The target is a type II toxin-antitoxin system RelE/ParE family toxin from an uncultured Sphingomonas species: MSGSDEYGIAFTPAARGDLREIARFMAGVRGNDDATALVRSINDHVMALRTFPLRGAVPEEAHDMQNRSFRQLVHLDYQIVYTVAAKTVVVLLIADGRRDMQALLHERGLALDLAPDP

The starting design is a 92-residue minibinder: MAERLTEAFREILKSLKEKYDGERAIIFMAIIELAFYAIYRAAKKKKNKKKLSKEEKEKLKKKIIRKMSAHLDDELLDIFEPAVEQLLDALQ

Backbone model:
């Protein structure tokens, strides 16, 4: 019923690195089993986007771009920022929701402002 | 200026699809589109039509590469830099 209409899932190297850092931190705090369970839970949440890719909200931090190409999911206090290209969900960033998201978007070129300095 | 930029972007995507497929091509398309949009917004702010010098284009290219490199593996970075240069040249 859903086969040919499913979206692909891709993680950028940055998003894979984010997931590894989250797992490493959790392993240090609660051990490897909890880290593995967390990574699986985040991945399962992302995989749900295969059938509902637009369920995520447009982040408020992307407002100044007037561009609704980014979306985010919130899962277990993590924000998962993604875009959709070529019928594929491209995960761009995974971050602890307590972090300054606007600063993270700027750091990763996702809110890039090319105006020249004075 | 905006027409040439959009045409350059379409040519980059067409060239990519002829040479690459799969997940890596899709990631590249997503990242180059972000760069295109950033360049497009910057071009709109310059409605007084002053063209960028070669030095200014080089600075913008380096800034874009630096900010977006985390999203691309080394192979994609090798094709990303000339693609960004092509977009910036289209502003002339």
């Amino acid at each position: 019923m859903s086969g040919s209409d499913e979206y692909g899932i891709a993680f950028t190297p940055a998003a894979r690195g984010d997931l590894r850092e989250i797992a490493r931190f959790m392993a240090g705090v609660r051990g490897n089993d909890d880290a593995t369970a967390l990574v699986r839970s985040i991945n399962d949440h992302v995989m749900a986007l295969r059938t509902f890719p637009l369920r995520g909200a447009v982040p408020e931090e992307a407002h100044d771009m007037q561009n609704r190409s980014f979306r985010q999911l919130v899962h277990l206090d993590y924000q998962i920022v993604y875009t959709v290209a070529a019928k594929t969900v491209v995960v761009l960033l995974i971050a602890d929701g307590r972090r300054d998201m606007q600063a993270l978007l700027h750091e990763r070129g996702l809110a890039l402002d090319l105006a020249p300095d004075p | 200026m905006a027409e040439r930029l959009t045409e350059a972007f379409r040519e980059i995507l067409k060239s990519l699809k002829e040479k690459y497929d799969g997940e890596r091509a899709i990631i590249f398309m997503a990242i180059i589109e972000l760069a295109f949009y950033a360049i497009y917004r910057a071009a709109k702010k310059k409605k007084n039509k002053k063209k960028l010098s070669k030095e200014e284009k080089e600075k913008l290219k380096k800034k874009i590469i630096r900010k977006m490199s985390a999203h691309l593996d080394d192979e994609l970075l090798d094709i990303f830099e000339p693609a960004v240069e092509q977009l910036l040249d289209a502003l002339q």

The binder's second helix crosses target strand residues A10, T88 and V90 and reaches the target's C-terminal loop around L112 and L114. Its third helix follows that loop and meets target T12, A14 and R108. All structures and outcomes here are model predictions, untested by experiment.

Mutations are always in the binder. Each design is made from and compared with the running best, initially the starting design.

## Design 1

L60→R replaces a third-helix leucine that packs against target L114. Predicted binding is far weaker, and no reliable pose emerges. A long, charged side chain probably suits this hydrophobic contact poorly.

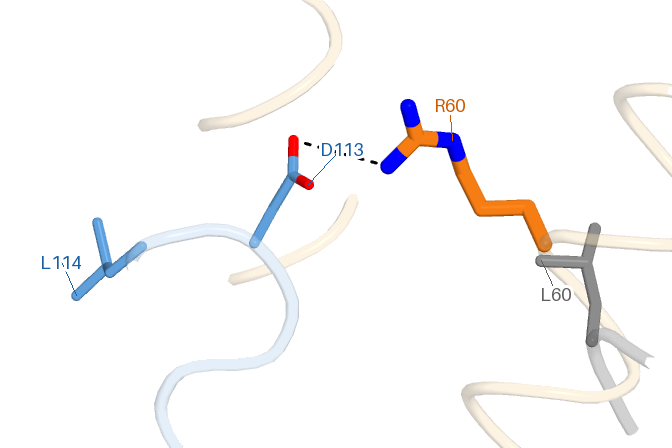
L60→R near target D113 and L114, with the old side chain gray, the new one orange and target residues blue. Dashes in these pictures mark polar contacts in a single prediction; the description keeps to bonds found in a majority of the models.

## Design 2

M29→L changes a residue that grazes target A86, while H71→V removes a histidine that rests on target T12, R108 and L110 and hydrogen-bonds to the R108 backbone. The predicted loss is large, with no dependable pose. Valine cannot make that side-chain bond, a plausible cause, though M29→L may contribute.

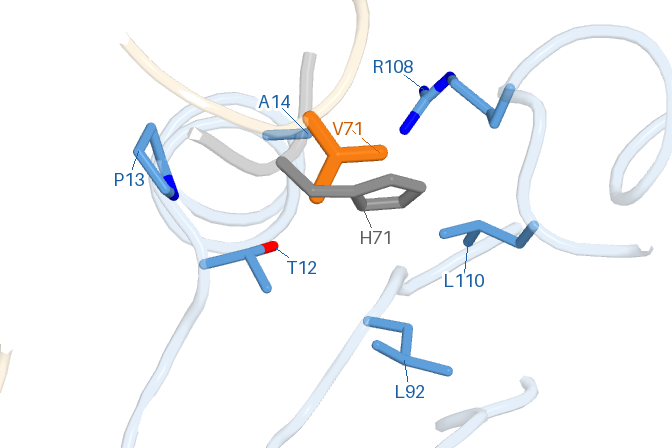
H71→V with target T12, R108 and L110.

## Design 3

L72→W alters a loop residue that only brushes target P13. This is expected to reduce affinity. The complex cannot be modelled with confidence, so crowding by the bulky ring is only a guess.

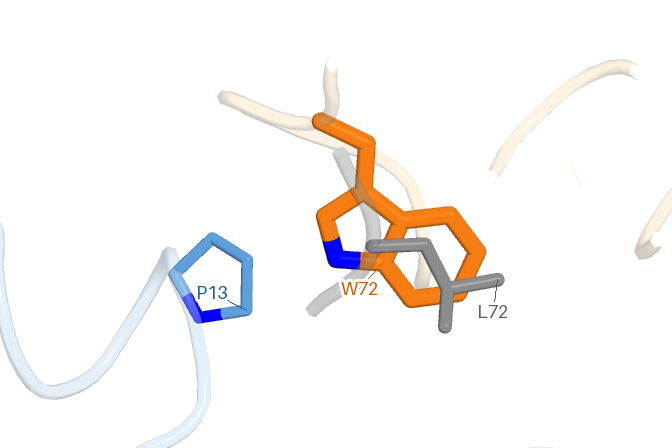
L72→W beside target P13.

## Design 4

A2→N and Y40→K change residues with no lasting target contact. Predicted binding is stronger, and this becomes the running best. Neither new residue engages the target, although binder H71 now touches target L92. The contacts do not clearly explain the gain.

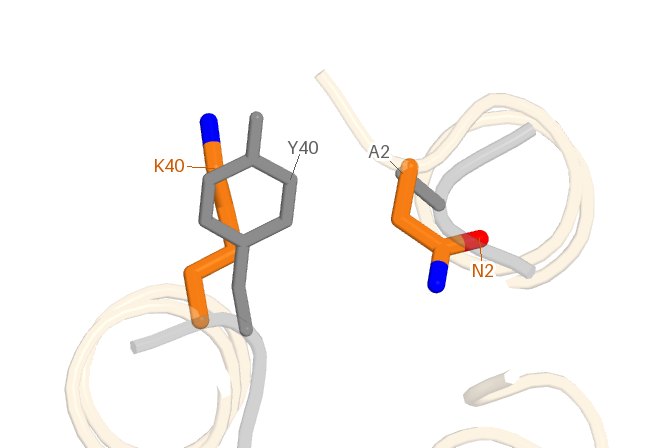
Y40→K and A2→N, with no target residue near enough to draw.

## Design 5

K67→Q replaces a lysine lying against target E107, G109 and L112, and H71→L removes the histidine bonded to the target R108 backbone. The result is expected to be a much weaker binder. Q67 retains only target L112, L71 packs on R108 without the bond, and binder A70 loses its backbone bond to target A14. The third helix seems to lose its anchoring, through either mutation or both.

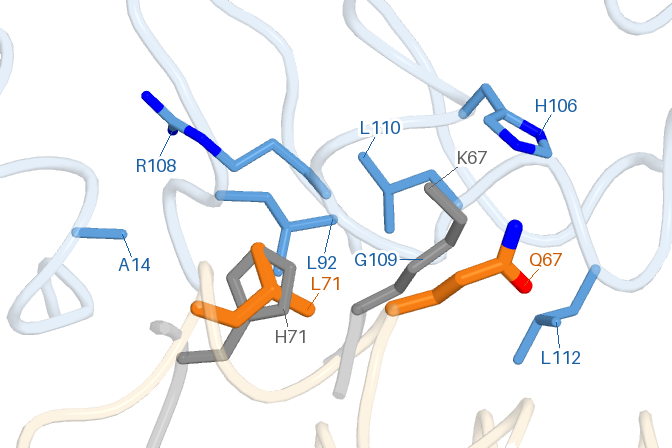
H71→L and K67→Q near target A14, R108, G109 and L112.

## Design 6

E3→L changes a first-helix residue that has no steady contact with the target. Predicted binding is essentially unchanged, and the mutation is not kept. Leucine makes no steady contact either, which probably explains the indifference.

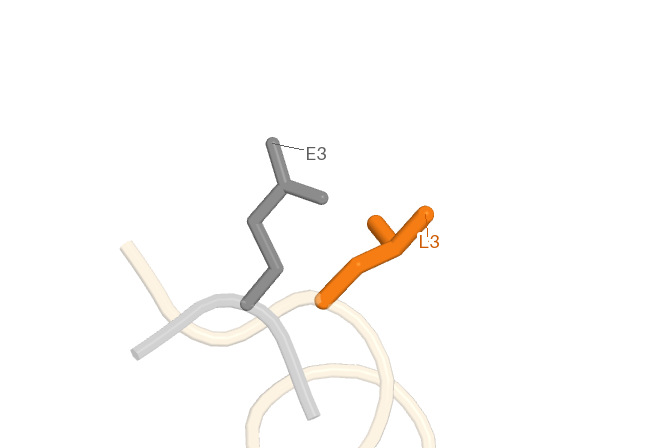
E3→L, with no target residue within drawing range.

## Design 7

L34→A shortens a side chain resting on target S69 and L92, and A38→D puts a charge where alanine meets target L112. A large predicted loss follows, with no trustworthy pose. Lost hydrophobic packing and a carboxylate beside leucine could each be responsible.

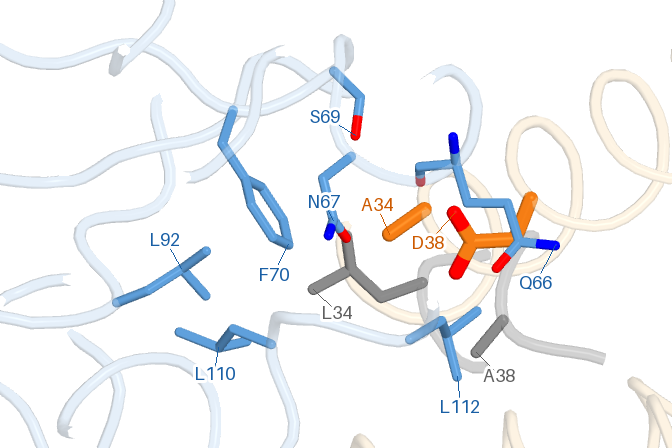
L34→A and A38→D near target S69, L92 and L112.

## Design 8

L60→I and I64→A alter residues that contact target L114 and L112, respectively. The design is inferior by the score. I60 keeps L114 and adds target P116, while A64 touches L114 instead of L112. The added contacts may not make up for the hydrophobic bulk lost at 64.

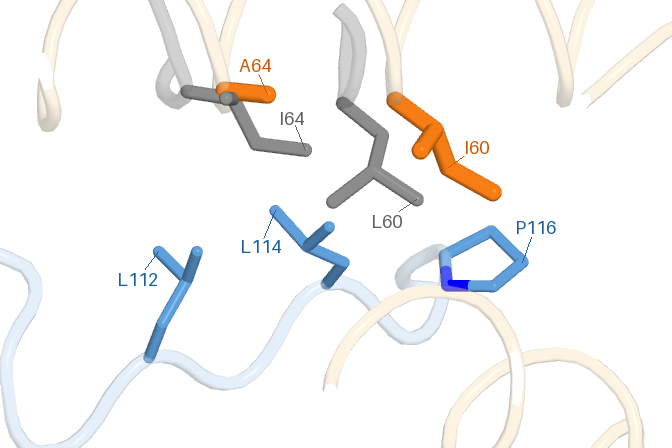
L60→I and I64→A with target L112, L114 and P116.

## Design 9

K63→F replaces a lysine that packs on target L112, bonds to the D113 backbone and forms a salt bridge with D117. A70→L enlarges a residue whose backbone bonds to target A14. Predicted binding is weaker. F63 meets target L114 and L70 meets target R108, but those polar links vanish, and binder A42, L60 and K67 lose loop contacts. The new bulk apparently compensates poorly.

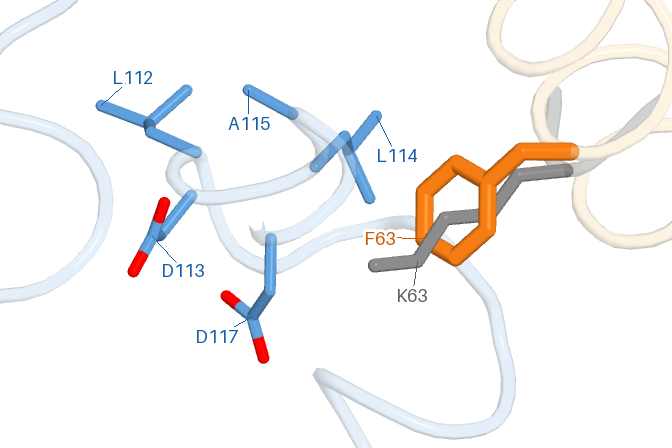
K63→F near target L112, D113, L114 and D117.

## Design 10

L34→I reshapes the side chain on target S69 and L92, and Y37→A trims a tyrosine that skims S69. The pair is expected to enhance affinity and joins the running best. I34 contacts target F70, L92 and L110, A37 has no steady contact, and binder H71 trades L92 for L110. Isoleucine may fit this hydrophobic cluster better, but removing the tyrosine could also help.

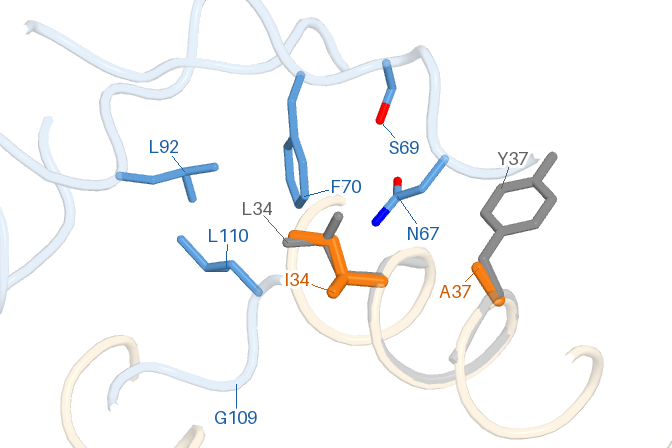
L34→I and Y37→A with target S69, F70, L92 and L110.

## Design 11

A38→Q lengthens the second-helix residue touching target L112. This brings a predicted gain and is carried forward. Glutamine keeps that contact and hydrogen-bonds to the backbone of target G109, A111 and L112. Its neutral amide can both donate and accept bonds, which likely secures the loop, even though binder K63 loses its salt bridge to target D117.

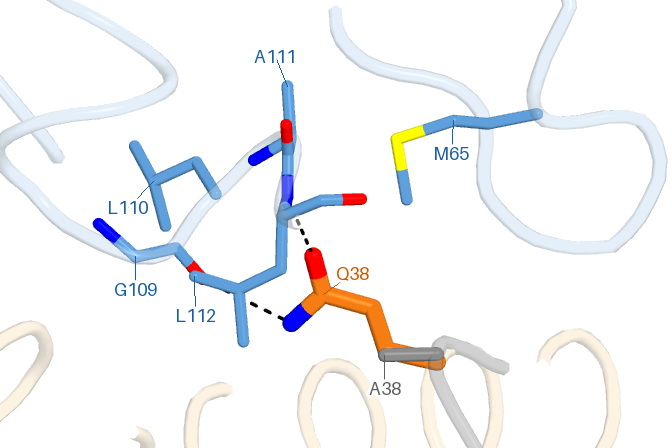
A38→Q with target G109, A111 and L112.

## Design 12

I26→P puts proline in the second helix, where isoleucine contacts target T88. Predicted binding holds about level, so the running best stands. P26 touches target A86 and T88, while other contacts rearrange and binder Q38 loses its bond to target L112. Proline often strains helices, but this position seems tolerant.

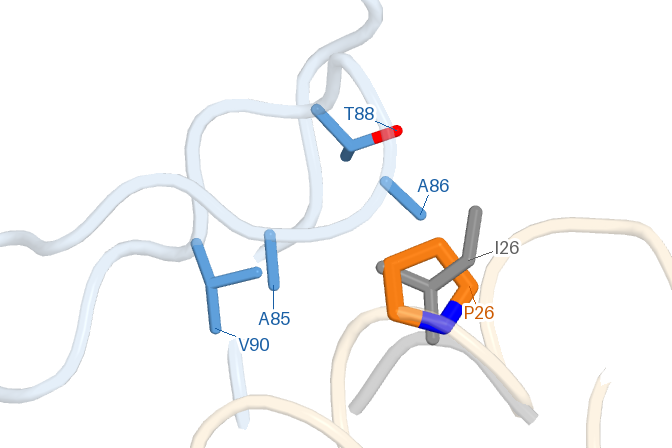
I26→P near target A86 and T88.

## Design 13

I27→L and A30→Q change residues lying on target A10 and T12, and on target V90, respectively. Predicted binding is much weaker, and the binder finds no convincing placement. Glutamine may be too large for the space over V90, although leucine's different branching could matter too.

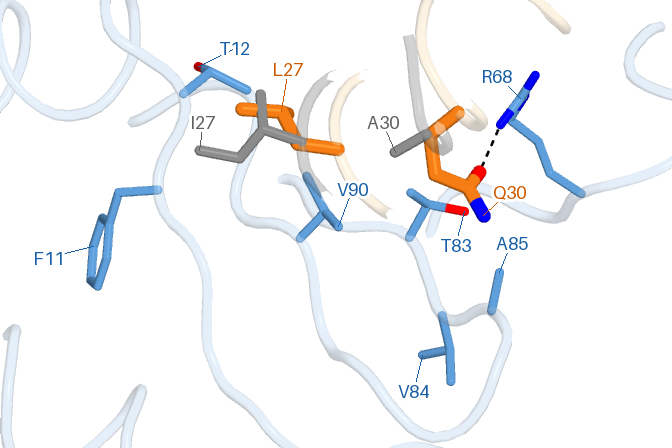
A30→Q and I27→L near target T12, T83 and V90.

## Design 14

I34→E introduces a charge against target F70, L92 and L110, and A70→V enlarges the residue bonded to the target A14 backbone. Together they are expected to reduce affinity. E34 forms a salt bridge with target R68 and a hydrogen bond with S69. V70 keeps its bond and packs on target A14 and R108. The new polar links probably fail to replace the hydrophobic packing at 34, though valine's share is unknown.

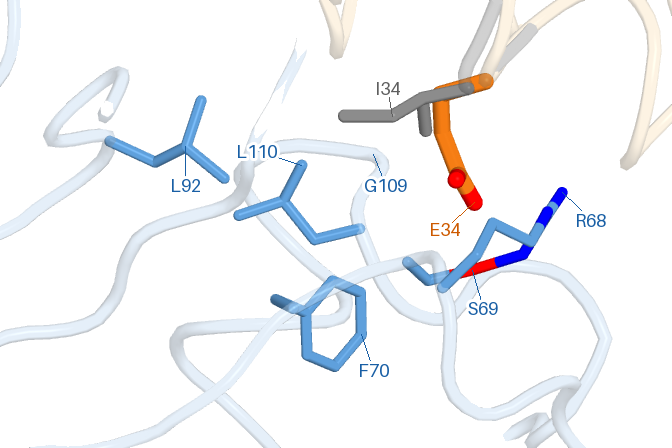
I34→E with target R68, S69, F70, L92 and L110.

## Design 15

K67→D reverses the charge of a residue resting on target E107 and L112. The predicted loss is large. D67 reaches only target G109, and binder Q38 loses its bonds to target A111 and L112. As glutamine also fared poorly in design 5, lysine's length and positive charge near E107 may both matter.

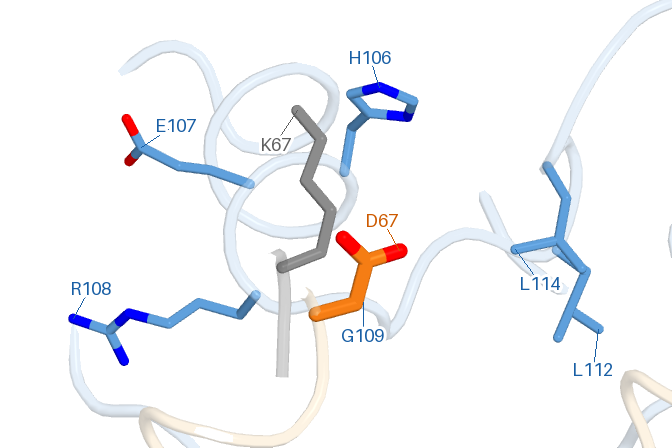
K67→D near target E107, G109 and L112.

## Design 16

F9→E changes a first-helix residue without steady target contact, and H71→K replaces the histidine that bonds to target R108 and packs on R108 and L110. This is expected to be a far weaker binder. The pose shifts, K71 only grazes target R108 and G109, and E9 stays off the interface. Lysine may lack the ring's fit, while F9→E could disturb the binder's own fold.

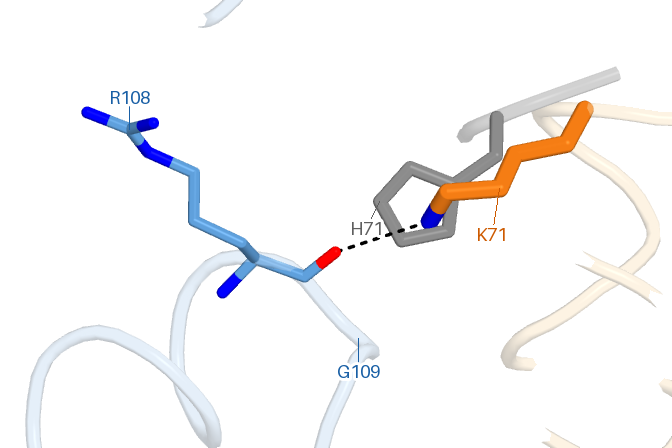
H71→K near target R108 and G109, with the old binder overlaid on the new pose.

## Design 17

R41→M replaces an arginine lying on target M65, and H71→E swaps the histidine at target R108 and L110 for an acid. Predicted binding is weaker. M41 just brushes target N67 and L112, and E71 turns to target A14, bonding to its backbone. Binder Q38 loses its bonds to target A111 and L112, suggesting a looser hold on the loop.

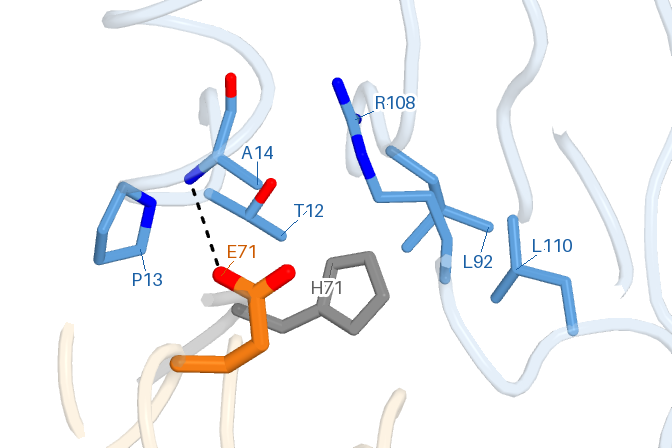
H71→E with target A14, R108 and L110.

## Design 18

M68→N shortens a third-helix side chain that covers target G109. The design is far inferior by the score. N68 hardly reaches G109, and binder I34, Q38 and K67 each lose a loop contact, though others form. Methionine's long nonpolar chain probably fills the space beside glycine and supports the neighbouring packing.

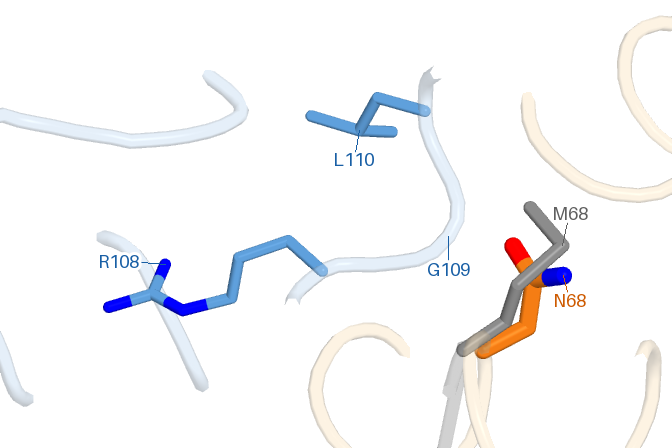
M68→N beside target R108, G109 and L110.

## What the target favors

The best overall is design 11, carrying A2→N, L34→I, Y37→A, A38→Q and Y40→K, with a confidently modelled interface and far stronger predicted binding than the start: MNERLTEAFREILKSLKEKYDGERAIIFMAIIEIAFAQIKRAAKKKKNKKKLSKEEKEKLKKKIIRKMSAHLDDELLDIFEPAVEQLLDALQ

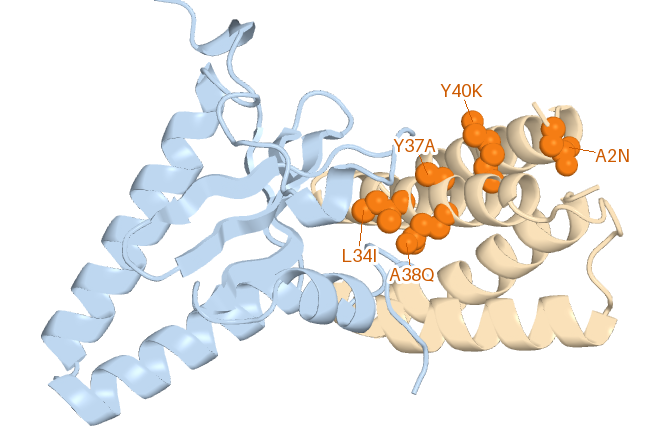
The final complex, with the target pale blue, the binder pale orange and side chains that differ from the start as orange spheres.

The predictions favor holding the target's E107–L112 stretch with both helices. The clearest evidence comes from single mutations: binder 38 favors a neutral amide that reaches the loop backbone, 67 favors lysine over a short acid, and 68 favors long, nonpolar methionine over asparagine. Histidine at 71 also looks worth keeping for its bond to target R108. Every design replacing it shows a predicted loss, though each carries a second mutation.

The paired mutations suggest a branched hydrophobic residue at binder 34, against target F70, L92 and L110, and keeping I27 and small A30 over the target's strands. They also favor retaining I64, and A70 where the backbone bonds to target A14. Binder E23 pairs with target R16 but was never varied, while positions 3 and 26 tolerate the changes tried.

The predictions argue against charge at binder 34 or 60, acid at 38 or 67, and tryptophan at 72. Extra contacts seem to offer little when they cost hydrophobic packing or the hold on the target's loop.